# Side-chain replacements in a minibinder against an antitoxin protein

The target is the antitoxin Xre/MbcA/ParS-like toxin-binding domain-containing protein from Roseobacteraceae.

Target sequence: MKGNIEDLIGISLRTLQAMSESDPLDAEQSSRVWQFAEILGRVEDLMGGREEAEEWLKTPAMALDHRKPIDLLKTHAGREAVEDHLTRLEYGVYA

Starting binder sequence: PKPPKEKKEFKLLKDILFFLLIIYEENPGISKDDIIKLGKIIIKNFKNKELKKEFMKLLKEKLK

In silico complex, binder last:
């Protein structure tokens, strides 16, 4: 089974441990980091704090077919589902 | 007060800090040194050296 870091940003723990601090992430890895970080910031803003965001990420959501958001973020399709859900929450709050 | 670039960079670094702490929590085999290395790699190209220093200080503090 792949580690959570590889599922989330496409780098194995082995590869990370072998890298130098001067080695760049490749384009896919960089893109996943930025996307994940942006998603986390959106969740924190919506939920009102970091602890609330962490709880939301770990709690199965009915709108996501009873799946945990943190587990969905491990695949491209799941990440899109989380982003779509966040967008609906953001517009629903303000619209 | 509106330097959007500095405010955007600060917000982004906070989000990256949150991301790194989630990675550390979700990966029992990752060491604190691994997470610190990942943080240095991610922020290497950020321009604001003072924010980068503060980011690394906060990251190390949160990993204690």
């Amino acid at each position: 089974m792949k580690g959570n870091i590889e599922d989330l940003i496409g780098i194995s723990l082995r590869t990370l441990q072998a890298m130098s601090e001067s080695d760049p992430l490749d384009a896919e890895q960089s893109s996943r980091v930025w996307q994940f970080a942006e998603i986390l910031g959106r969740v924190e803003d919506l939920m009102g704090g970091r602890e609330e965001a962490e709880e939301w990420l770990k709690t199965p959501a009915m709108a996501l077919d009873h799946r945990k958001p943190i587990d969905l973020l491990k695949t491209h399709a799941g990440r899109e589902a989380v982003e779509d859900h966040l967008t609906r929450l953001e517009y629903g709050v303000y619209a | 007060p509106k330097p959007p670039k500095e405010k955007k960079e600060f917000k982004l670094l906070k989000d990256i800090l949150f991301f790194l702490l989630i990675i550390y929590e979700e990966n029992p085999g990752i060491s604190k040194d691994d997470i610190i290395k990942l943080g240095k790699i991610i922020i290497k190209n950020f321009k604001n050296k003072e924010l980068k220093k503060e980011f690394m200080k906060l990251l190390k503090e949160k990993l204690k």

All structures here are modelled, and every binding outcome is a prediction drawn from scoring them, not a measurement.

## 1. Ile30Val

The first candidate carries Ile30Val, at a binder loop residue that rests against target Leu13. Computed binding is essentially unchanged, so the starting design remains the incumbent. Valine still reaches Leu13, which suggests that the extra carbon of isoleucine adds little.

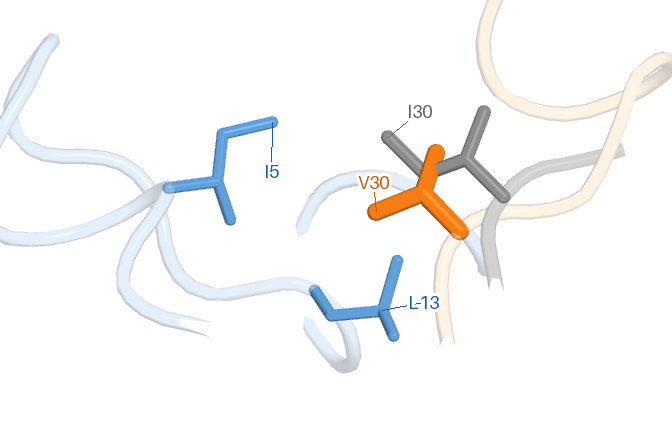
Ile30Val near target Ile5 and Leu13, with the old side chain gray, the new one orange and target residues blue. The close-ups each come from a single predicted structure, whose polar contacts are dashed; a bond that most other predictions lack is treated as absent in the text.

## 2. Asn27Asp/Ile41Val

Binder loop residue Asn27 hydrogen-bonds to the backbone of target Asn4 and Ile5, while Ile41 in helix 2 lies against target Met19, Glu21, Pro24 and Leu25. The candidate scores level with the incumbent and is not kept. Asp27 retains the bond to Ile5 and Val41 keeps the same neighbours, so both replacements appear conservative.

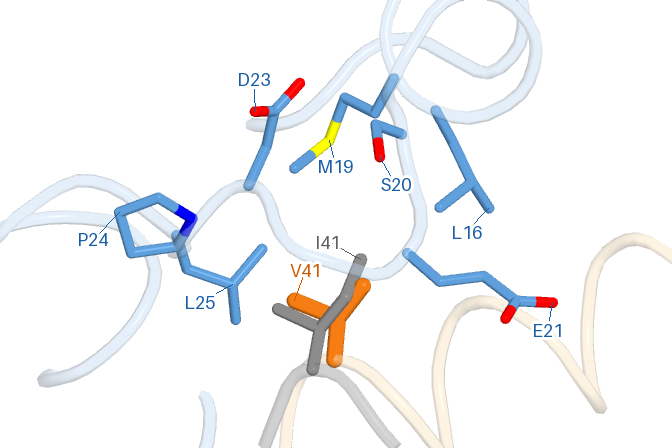
Ile41Val among target Met19, Glu21, Pro24 and Leu25.

## 3. Phe18Asn/Glu25Ala/Lys37Ala/Ile42Leu

In binder helix 1, Phe18 covers target Leu40, Arg50, Ala53 and Glu54, and Glu25 pairs with target Lys58. In helix 2, Lys37 hydrogen-bonds to the target backbone at Leu16, Gln17 and Met19, and Ile42 touches target Val33.

The result is a large predicted loss, and the incumbent stays. The candidate cannot be placed reliably on the target, leaving its contacts unknown. Removing an aromatic ring, a salt bridge and backbone bonds together is a plausible cause.

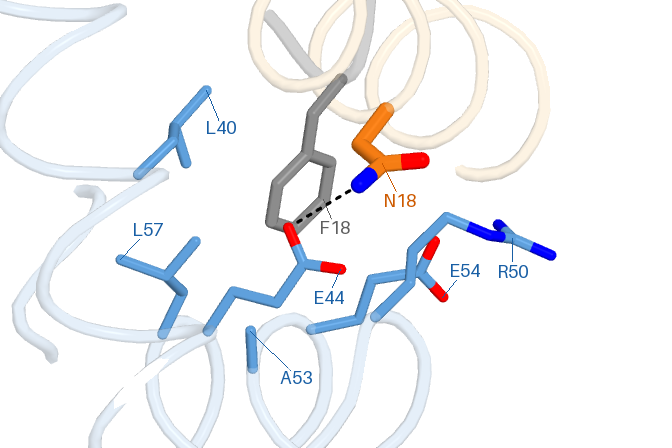
Phe18Asn with target Leu40, Arg50, Ala53 and Glu54.

## 4. Asp15Trp/Phe18Val/Phe19Ile/Ile42Val

Binder Asp15, in helix 1, sits on target Ala37 near the like-charged Glu44, and binder Phe19 meets target Ile9, Val33, Phe36 and Leu40. Phe18 and Ile42 contact the target around Ala53 and Val33, respectively.

Computed binding goes down sharply, and the candidate is dropped. Trp15 spreads over much of the surface Phe18 had covered, while Val18 reaches only target Glu54 and Ile19 only Phe36 and Leu40. Val42 keeps its contact. Tryptophan apparently cannot compensate for exchanging both rings for smaller, β-branched side chains.

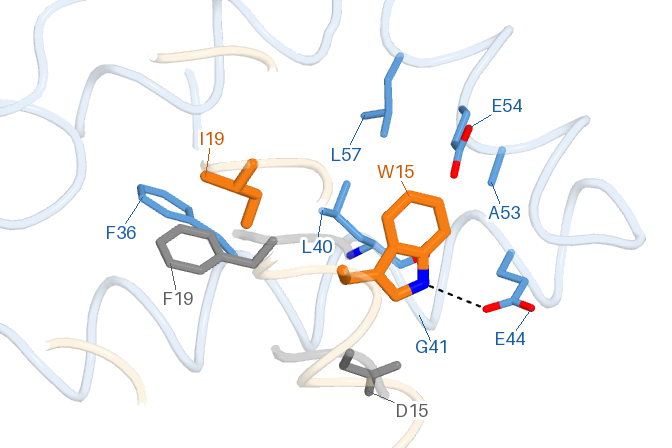
Asp15Trp/Phe19Ile facing target Phe36, Leu40, Glu44 and Glu54.

## 5. Lys40Glu

This replacement reverses the charge of binder Lys40, which forms a salt bridge from helix 2 to target Glu21. The score hardly moves, and the incumbent stands. Glu40 stays against Glu21 despite their like charges, implying that the bridge contributes little, perhaps because water screens it.

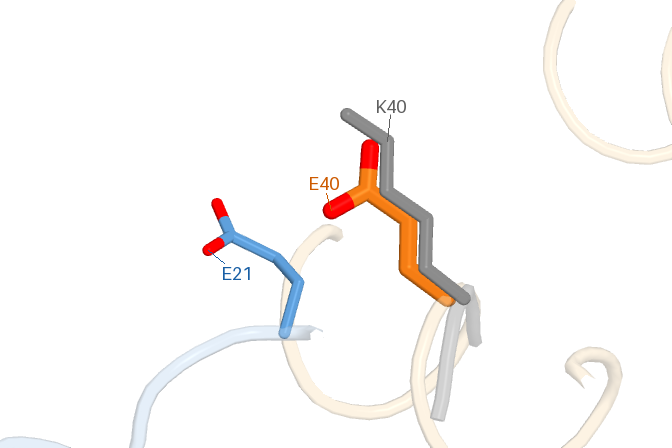
Lys40Glu beside target Glu21.

## 6. Asp34Gln/Lys37Phe

On binder helix 2, Asp34 hydrogen-bonds to target Gln17, and Lys37 to the backbone of target Leu16, Gln17 and Met19. The candidate is predicted to bind worse and is set aside. Gln34 only grazes the target, while Phe37 lies along target Met19, Ser20 and Glu21. A phenyl ring cannot donate hydrogen bonds to backbone carbonyls, a likely cost, although the two replacements are not separated.

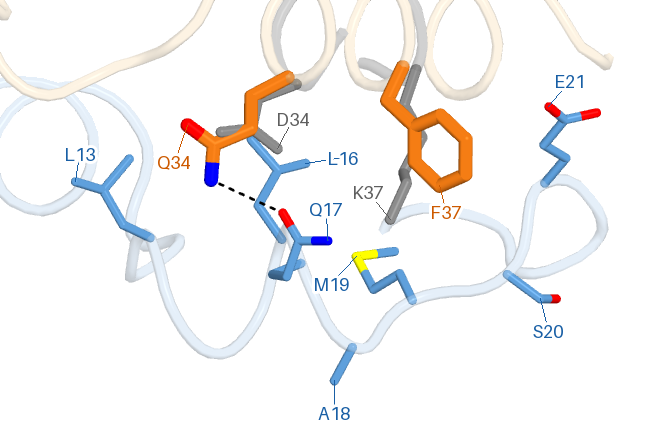
Asp34Gln/Lys37Phe near target Leu16, Gln17, Met19, Ser20 and Glu21.

## 7. Lys40Phe

Binder Lys40, the salt-bridge partner of target Glu21, becomes aromatic. No gain or loss is predicted, so lysine stays. Phe40 leans on Glu21 without pairing charges. With positive, negative and nonpolar residues scoring alike, this position seems permissive.

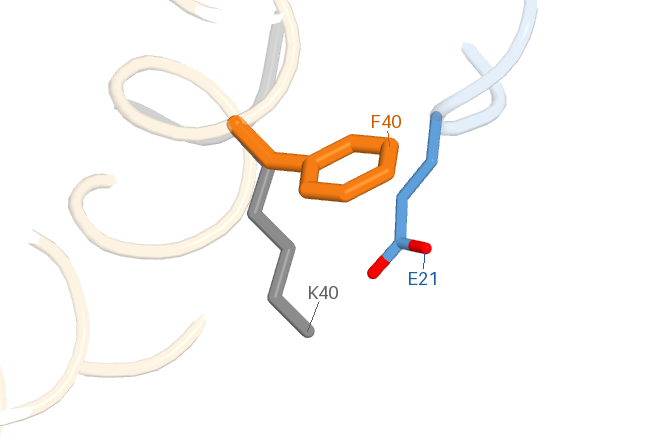
Lys40Phe beside target Glu21.

## 8. Asn27Thr

Threonine replaces binder Asn27, the loop residue bonded to the backbone of target Asn4 and Ile5. This candidate scores above the starting design and becomes the incumbent. Thr27 keeps the bond to Ile5 and fits against target Gly3 and Ile5, while target Leu8 shifts its contact from binder Ile23 to Phe19. Aspartate kept the same bond without a gain in candidate 2, so threonine's methyl group and branched shape may make the difference.

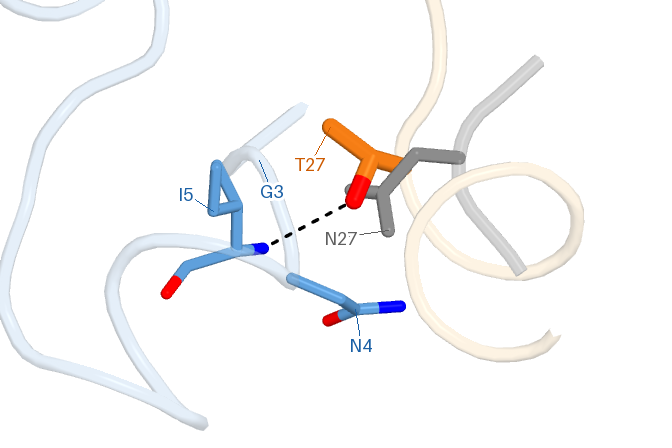
Asn27Thr alongside target Gly3, Asn4 and Ile5.

## 9. Asp15Asn

Asp15Asn neutralises the binder residue that touches target Ala37 and lies near the acidic Glu44. Computed binding holds steady, and the replacement is not adopted. Asn15 adds a hydrogen bond to the Ala37 backbone, and binder Lys14 forms a salt bridge with Glu44. These favorable-looking contacts do not explain the flat result.

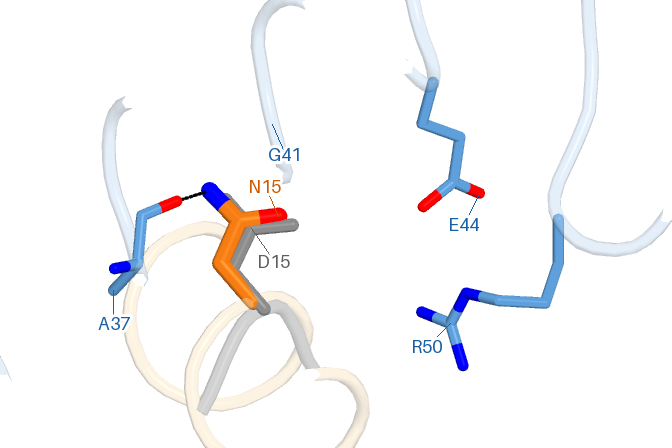
Asp15Asn with target Ala37, Gly41, Glu44 and Arg50.

## 10. Lys14Gly/Ile22Gln/Glu25Phe/Leu38Ile

Along binder helix 1, Lys14 makes a backbone hydrogen bond to target Arg50, Ile22 touches target Leu40, and Glu25 pairs with target Lys58. Leu38 in helix 2 nestles among target Ile9, Leu16 and Leu25.

The candidate is far inferior by the score and is discarded. Gly14 keeps its bond, but Gln22 merely brushes target Glu54, Phe25 finds no stable partner, and Ile38 retains only Leu16. Binder Phe18 and Phe19 also lose contacts. Poorer hydrophobic packing, the missing salt bridge and a helix-destabilising glycine could all contribute.

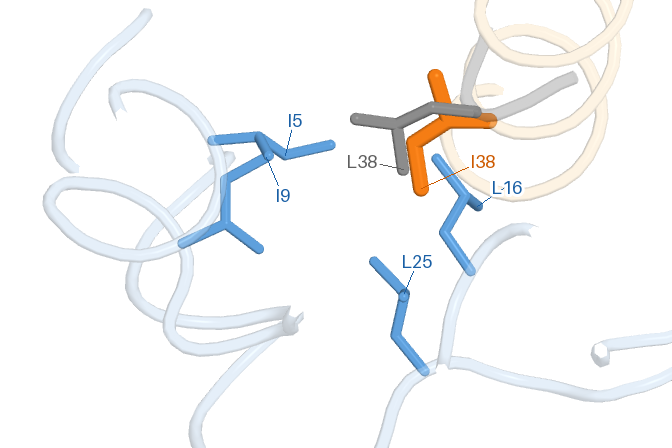
Leu38Ile among target Ile5, Ile9, Leu16 and Leu25.

## 11. Ile41Glu

Binder Ile41, seated against Met19, Glu21, Pro24 and Leu25 of a target loop, becomes acidic. A predicted loss follows, and isoleucine is retained. Glu41 holds only Pro24 and Leu25, and binder Phe19 and Ile22 lose touch with target Leu40. A carboxylate probably suits this partly nonpolar, partly acidic loop poorly, whereas valine was tolerated.

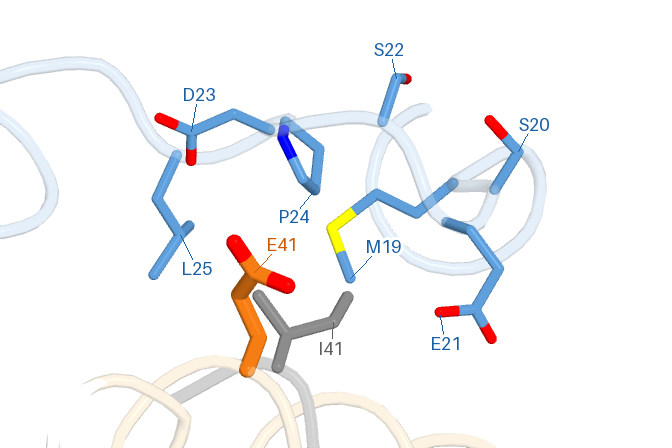
Ile41Glu against the target loop from Met19 to Leu25.

## 12. Ile22Val/Ile30Val

Two binder isoleucines are shortened: Ile22, on target Leu40, and Ile30, on target Leu13. The candidate roughly ties with the incumbent, which stays. Val30 keeps its contact, while Val22 only skims target Leu40, Leu57 and Ile70. Close packing at position 22 therefore seems dispensable.

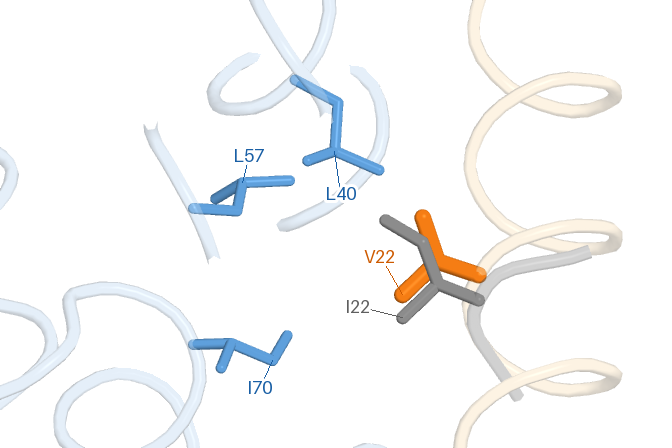
Ile22Val near target Leu40, Leu57 and Ile70.

## 13. Asp15Asn/Phe19Leu

Both replacements fall in binder helix 1, where Asp15 touches target Ala37 near Glu44, and Phe19 contacts target Leu8, Ile9, Val33, Phe36 and Leu40. Computed binding goes up, and both join Thr27 in the new incumbent.

Asn15 stays on Ala37, Leu19 settles against Val33, Phe36 and Ala37, and binder Ile23 now reaches Ile9. Because Asp15Asn alone was neutral, the gain points to Leu19 or to the pairing. Leucine touches fewer residues than phenylalanine but may fit the target helix more comfortably.

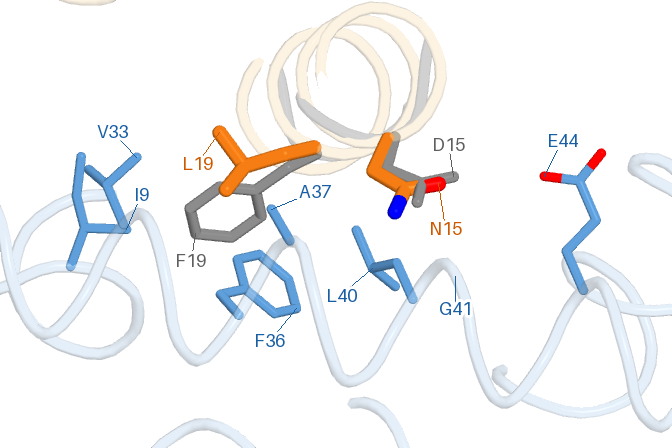
Asp15Asn/Phe19Leu facing target Val33, Phe36, Ala37, Leu40 and Glu44.

## 14. Asn45Gln

Asn45Gln lengthens a binder loop residue that has no lasting contact with the target. Predicted binding is about the same, and the incumbent is unchanged. Gln45 reaches target Trp34, but a flexible polar side chain presumably gains little from that ring.

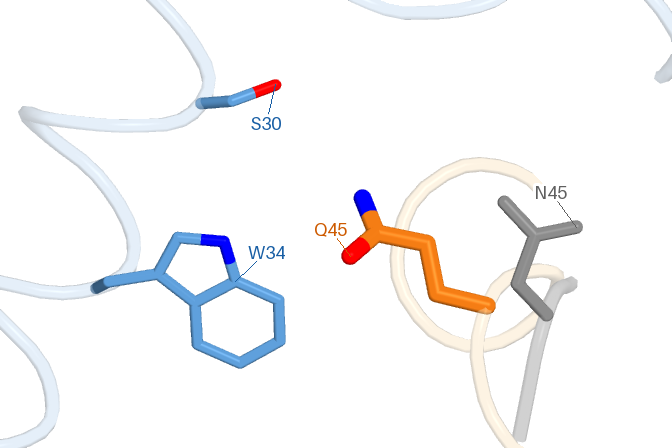
Asn45Gln near target Ser30 and Trp34.

## 15. Gly29Tyr/Asp34Thr

Binder loop residue Gly29 lies just within reach of target Leu13 and Gln17, and binder Asp34 hydrogen-bonds to Gln17. The pair scores on a par with the incumbent and is not carried forward. Tyr29 makes no persistent contact, while Thr34 trades the hydrogen bond for packing on target Leu16. That bond seems replaceable, which casts more suspicion on Lys37Phe in candidate 6.

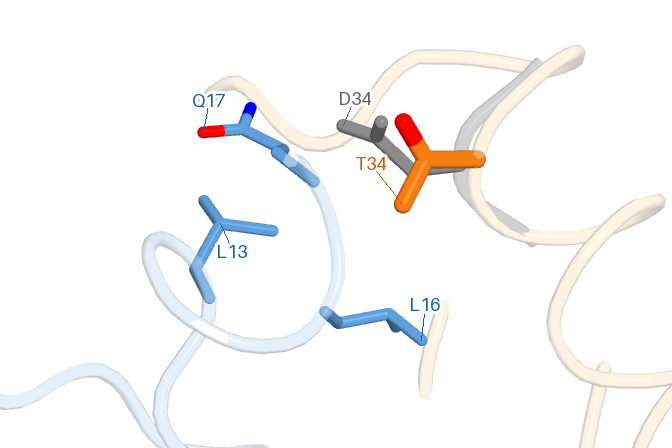
Asp34Thr beside target Leu13, Leu16 and Gln17.

## 16. Ile30Ala

The side chain of binder Ile30, resting on target Leu13, is cut to a methyl group. The score shows no clear change, so the incumbent remains. Ala30 still touches Leu13, and binder Asp34 now does too. As with valine, bulk appears unnecessary here.

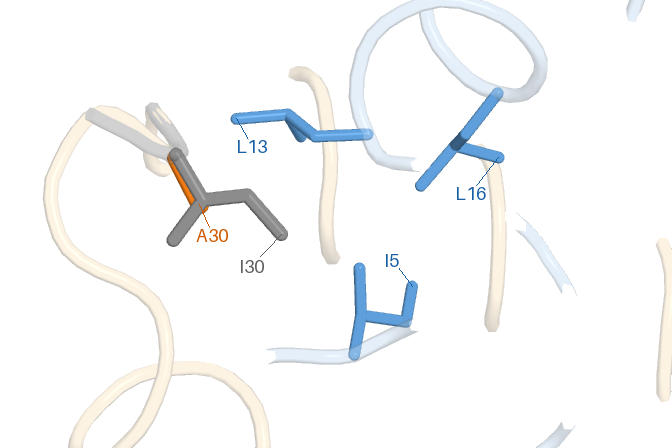
Ile30Ala with target Ile5, Leu13 and Leu16.

## 17. Lys11Tyr/Leu12Gly/Ile42Leu/Phe46Tyr

Binder Lys11 forms a salt bridge from helix 1 to target Asp45. Its neighbour Leu12 and the binder loop residue Phe46 both touch target Trp34, and Ile42 meets target Val33.

Computed binding stays about level, and none of the replacements is kept. Tyr11 hydrogen-bonds to and leans on Asp45, and Leu42 adds target Leu25, but Gly12 and Tyr46 let go of Trp34. Gains may offset losses, or these contacts may simply matter little.

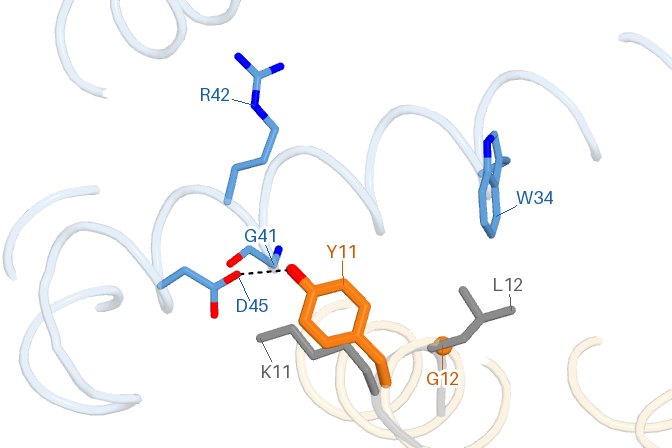
Lys11Tyr/Leu12Gly near target Trp34, Gly41, Arg42 and Asp45.

## 18. Leu38Glu/Ile41His

In binder helix 2, Leu38 contacts target Ile9 and Leu16, and Ile41 sits against the target loop between Met19 and Leu25. The candidate scores far below the incumbent and is rejected. No trustworthy bound arrangement emerges. The likely difficulty is placing polar groups, particularly a charge, against hydrophobic surface, though neither replacement is isolated.

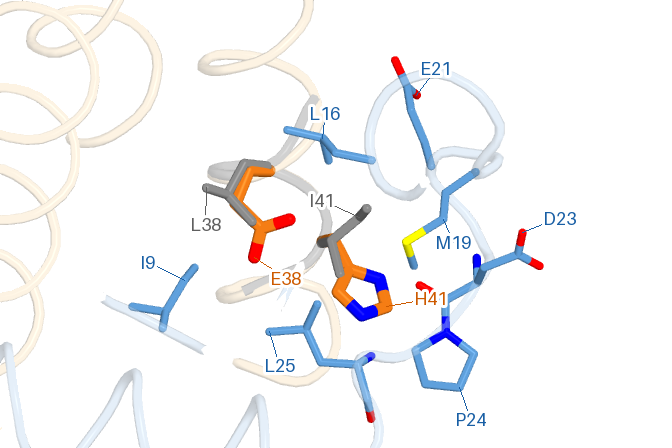
Leu38Glu/Ile41His laid onto the earlier design's pose, with target Ile9, Leu16, Met19, Pro24 and Leu25.

## 19. Leu12Met/Gly29Glu/Ile30Ala/Lys62Glu

Binder Leu12 touches target Trp34, Gly29 grazes target Leu13 and Gln17, and Ile30 rests on Leu13. Lys62, in binder helix 3, has no regular target partner. The candidate is predicted to bind better and becomes the incumbent.

Met12 and Ala30 keep their predecessors' partners, while Glu29 and Glu62 lightly brush target Leu13 and Arg50, respectively. Binder Leu19, Glu26 and Asp34 gain contacts with target Leu40, Leu8 and Leu13, in that order. Methionine may adapt well to the tryptophan ring, and Glu62 may complement the charge of Arg50. Ile30Ala alone was neutral, and no single replacement can be credited.

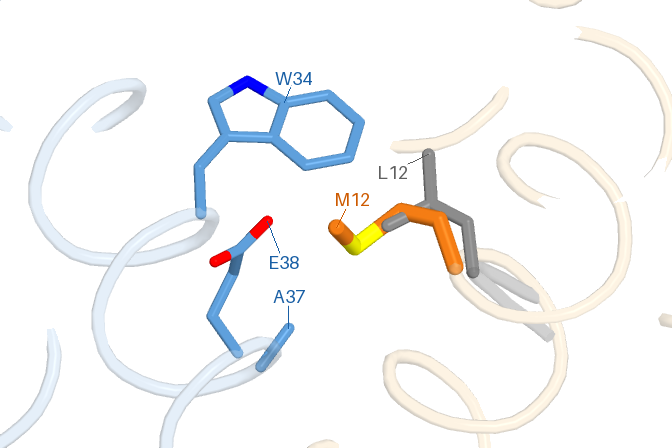
Leu12Met beside target Trp34, Ala37 and Glu38.

## The final design and what the target favors

The best design overall is candidate 19, which differs from the start by Leu12Met/Asp15Asn/Phe19Leu/Asn27Thr/Gly29Glu/Ile30Ala/Lys62Glu. It is predicted to bind far better than the starting design, and its interface is modelled with confidence.

Final binder sequence: PKPPKEKKEFKMLKNILFLLLIIYEETPEASKDDIIKLGKIIIKNFKNKELKKEFMKLLKEELK

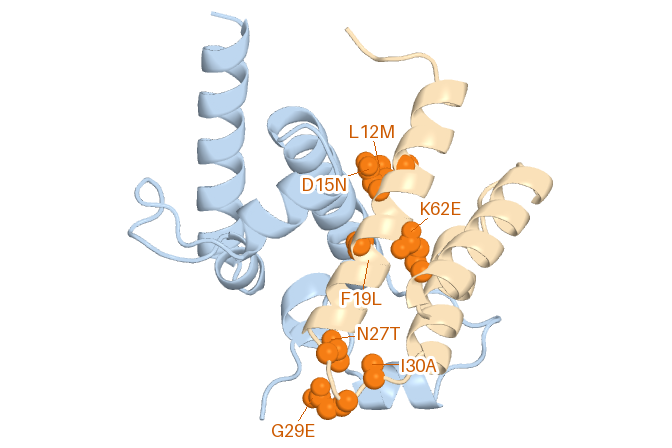
The whole final complex, with the target pale blue, the binder pale orange and side chains that differ from the start as orange spheres.

The predictions favor a hydrophobic face spanning two binder helices. On helix 1, this means phenylalanine at 18, over target Leu40 and Ala53, and leucine at 19, against target Val33 and Phe36, accompanied by Asn15. On helix 2, it means leucine at 38 for target Ile9 and Leu16, and isoleucine or valine at 41 for the target loop around Pro24.

Around that face, the predictions favor hydrogen bonds to the target backbone, from binder Thr27 to Ile5 and from binder Lys37 to Leu16, Gln17 and Met19. Binder Glu25 is worth keeping opposite target Lys58, while Met12, Glu29 and Glu62 are supported only as a group with Ala30. Binder positions 30 and 40 tolerate considerable change.

The predictions disfavor polar or charged residues at binder positions 38 and 41, smaller β-branched residues at both 18 and 19, and removal of the Lys37 amine. The evidence for positions 18, 25, 37 and 38 comes entirely from combined replacements, so their individual importance remains an inference.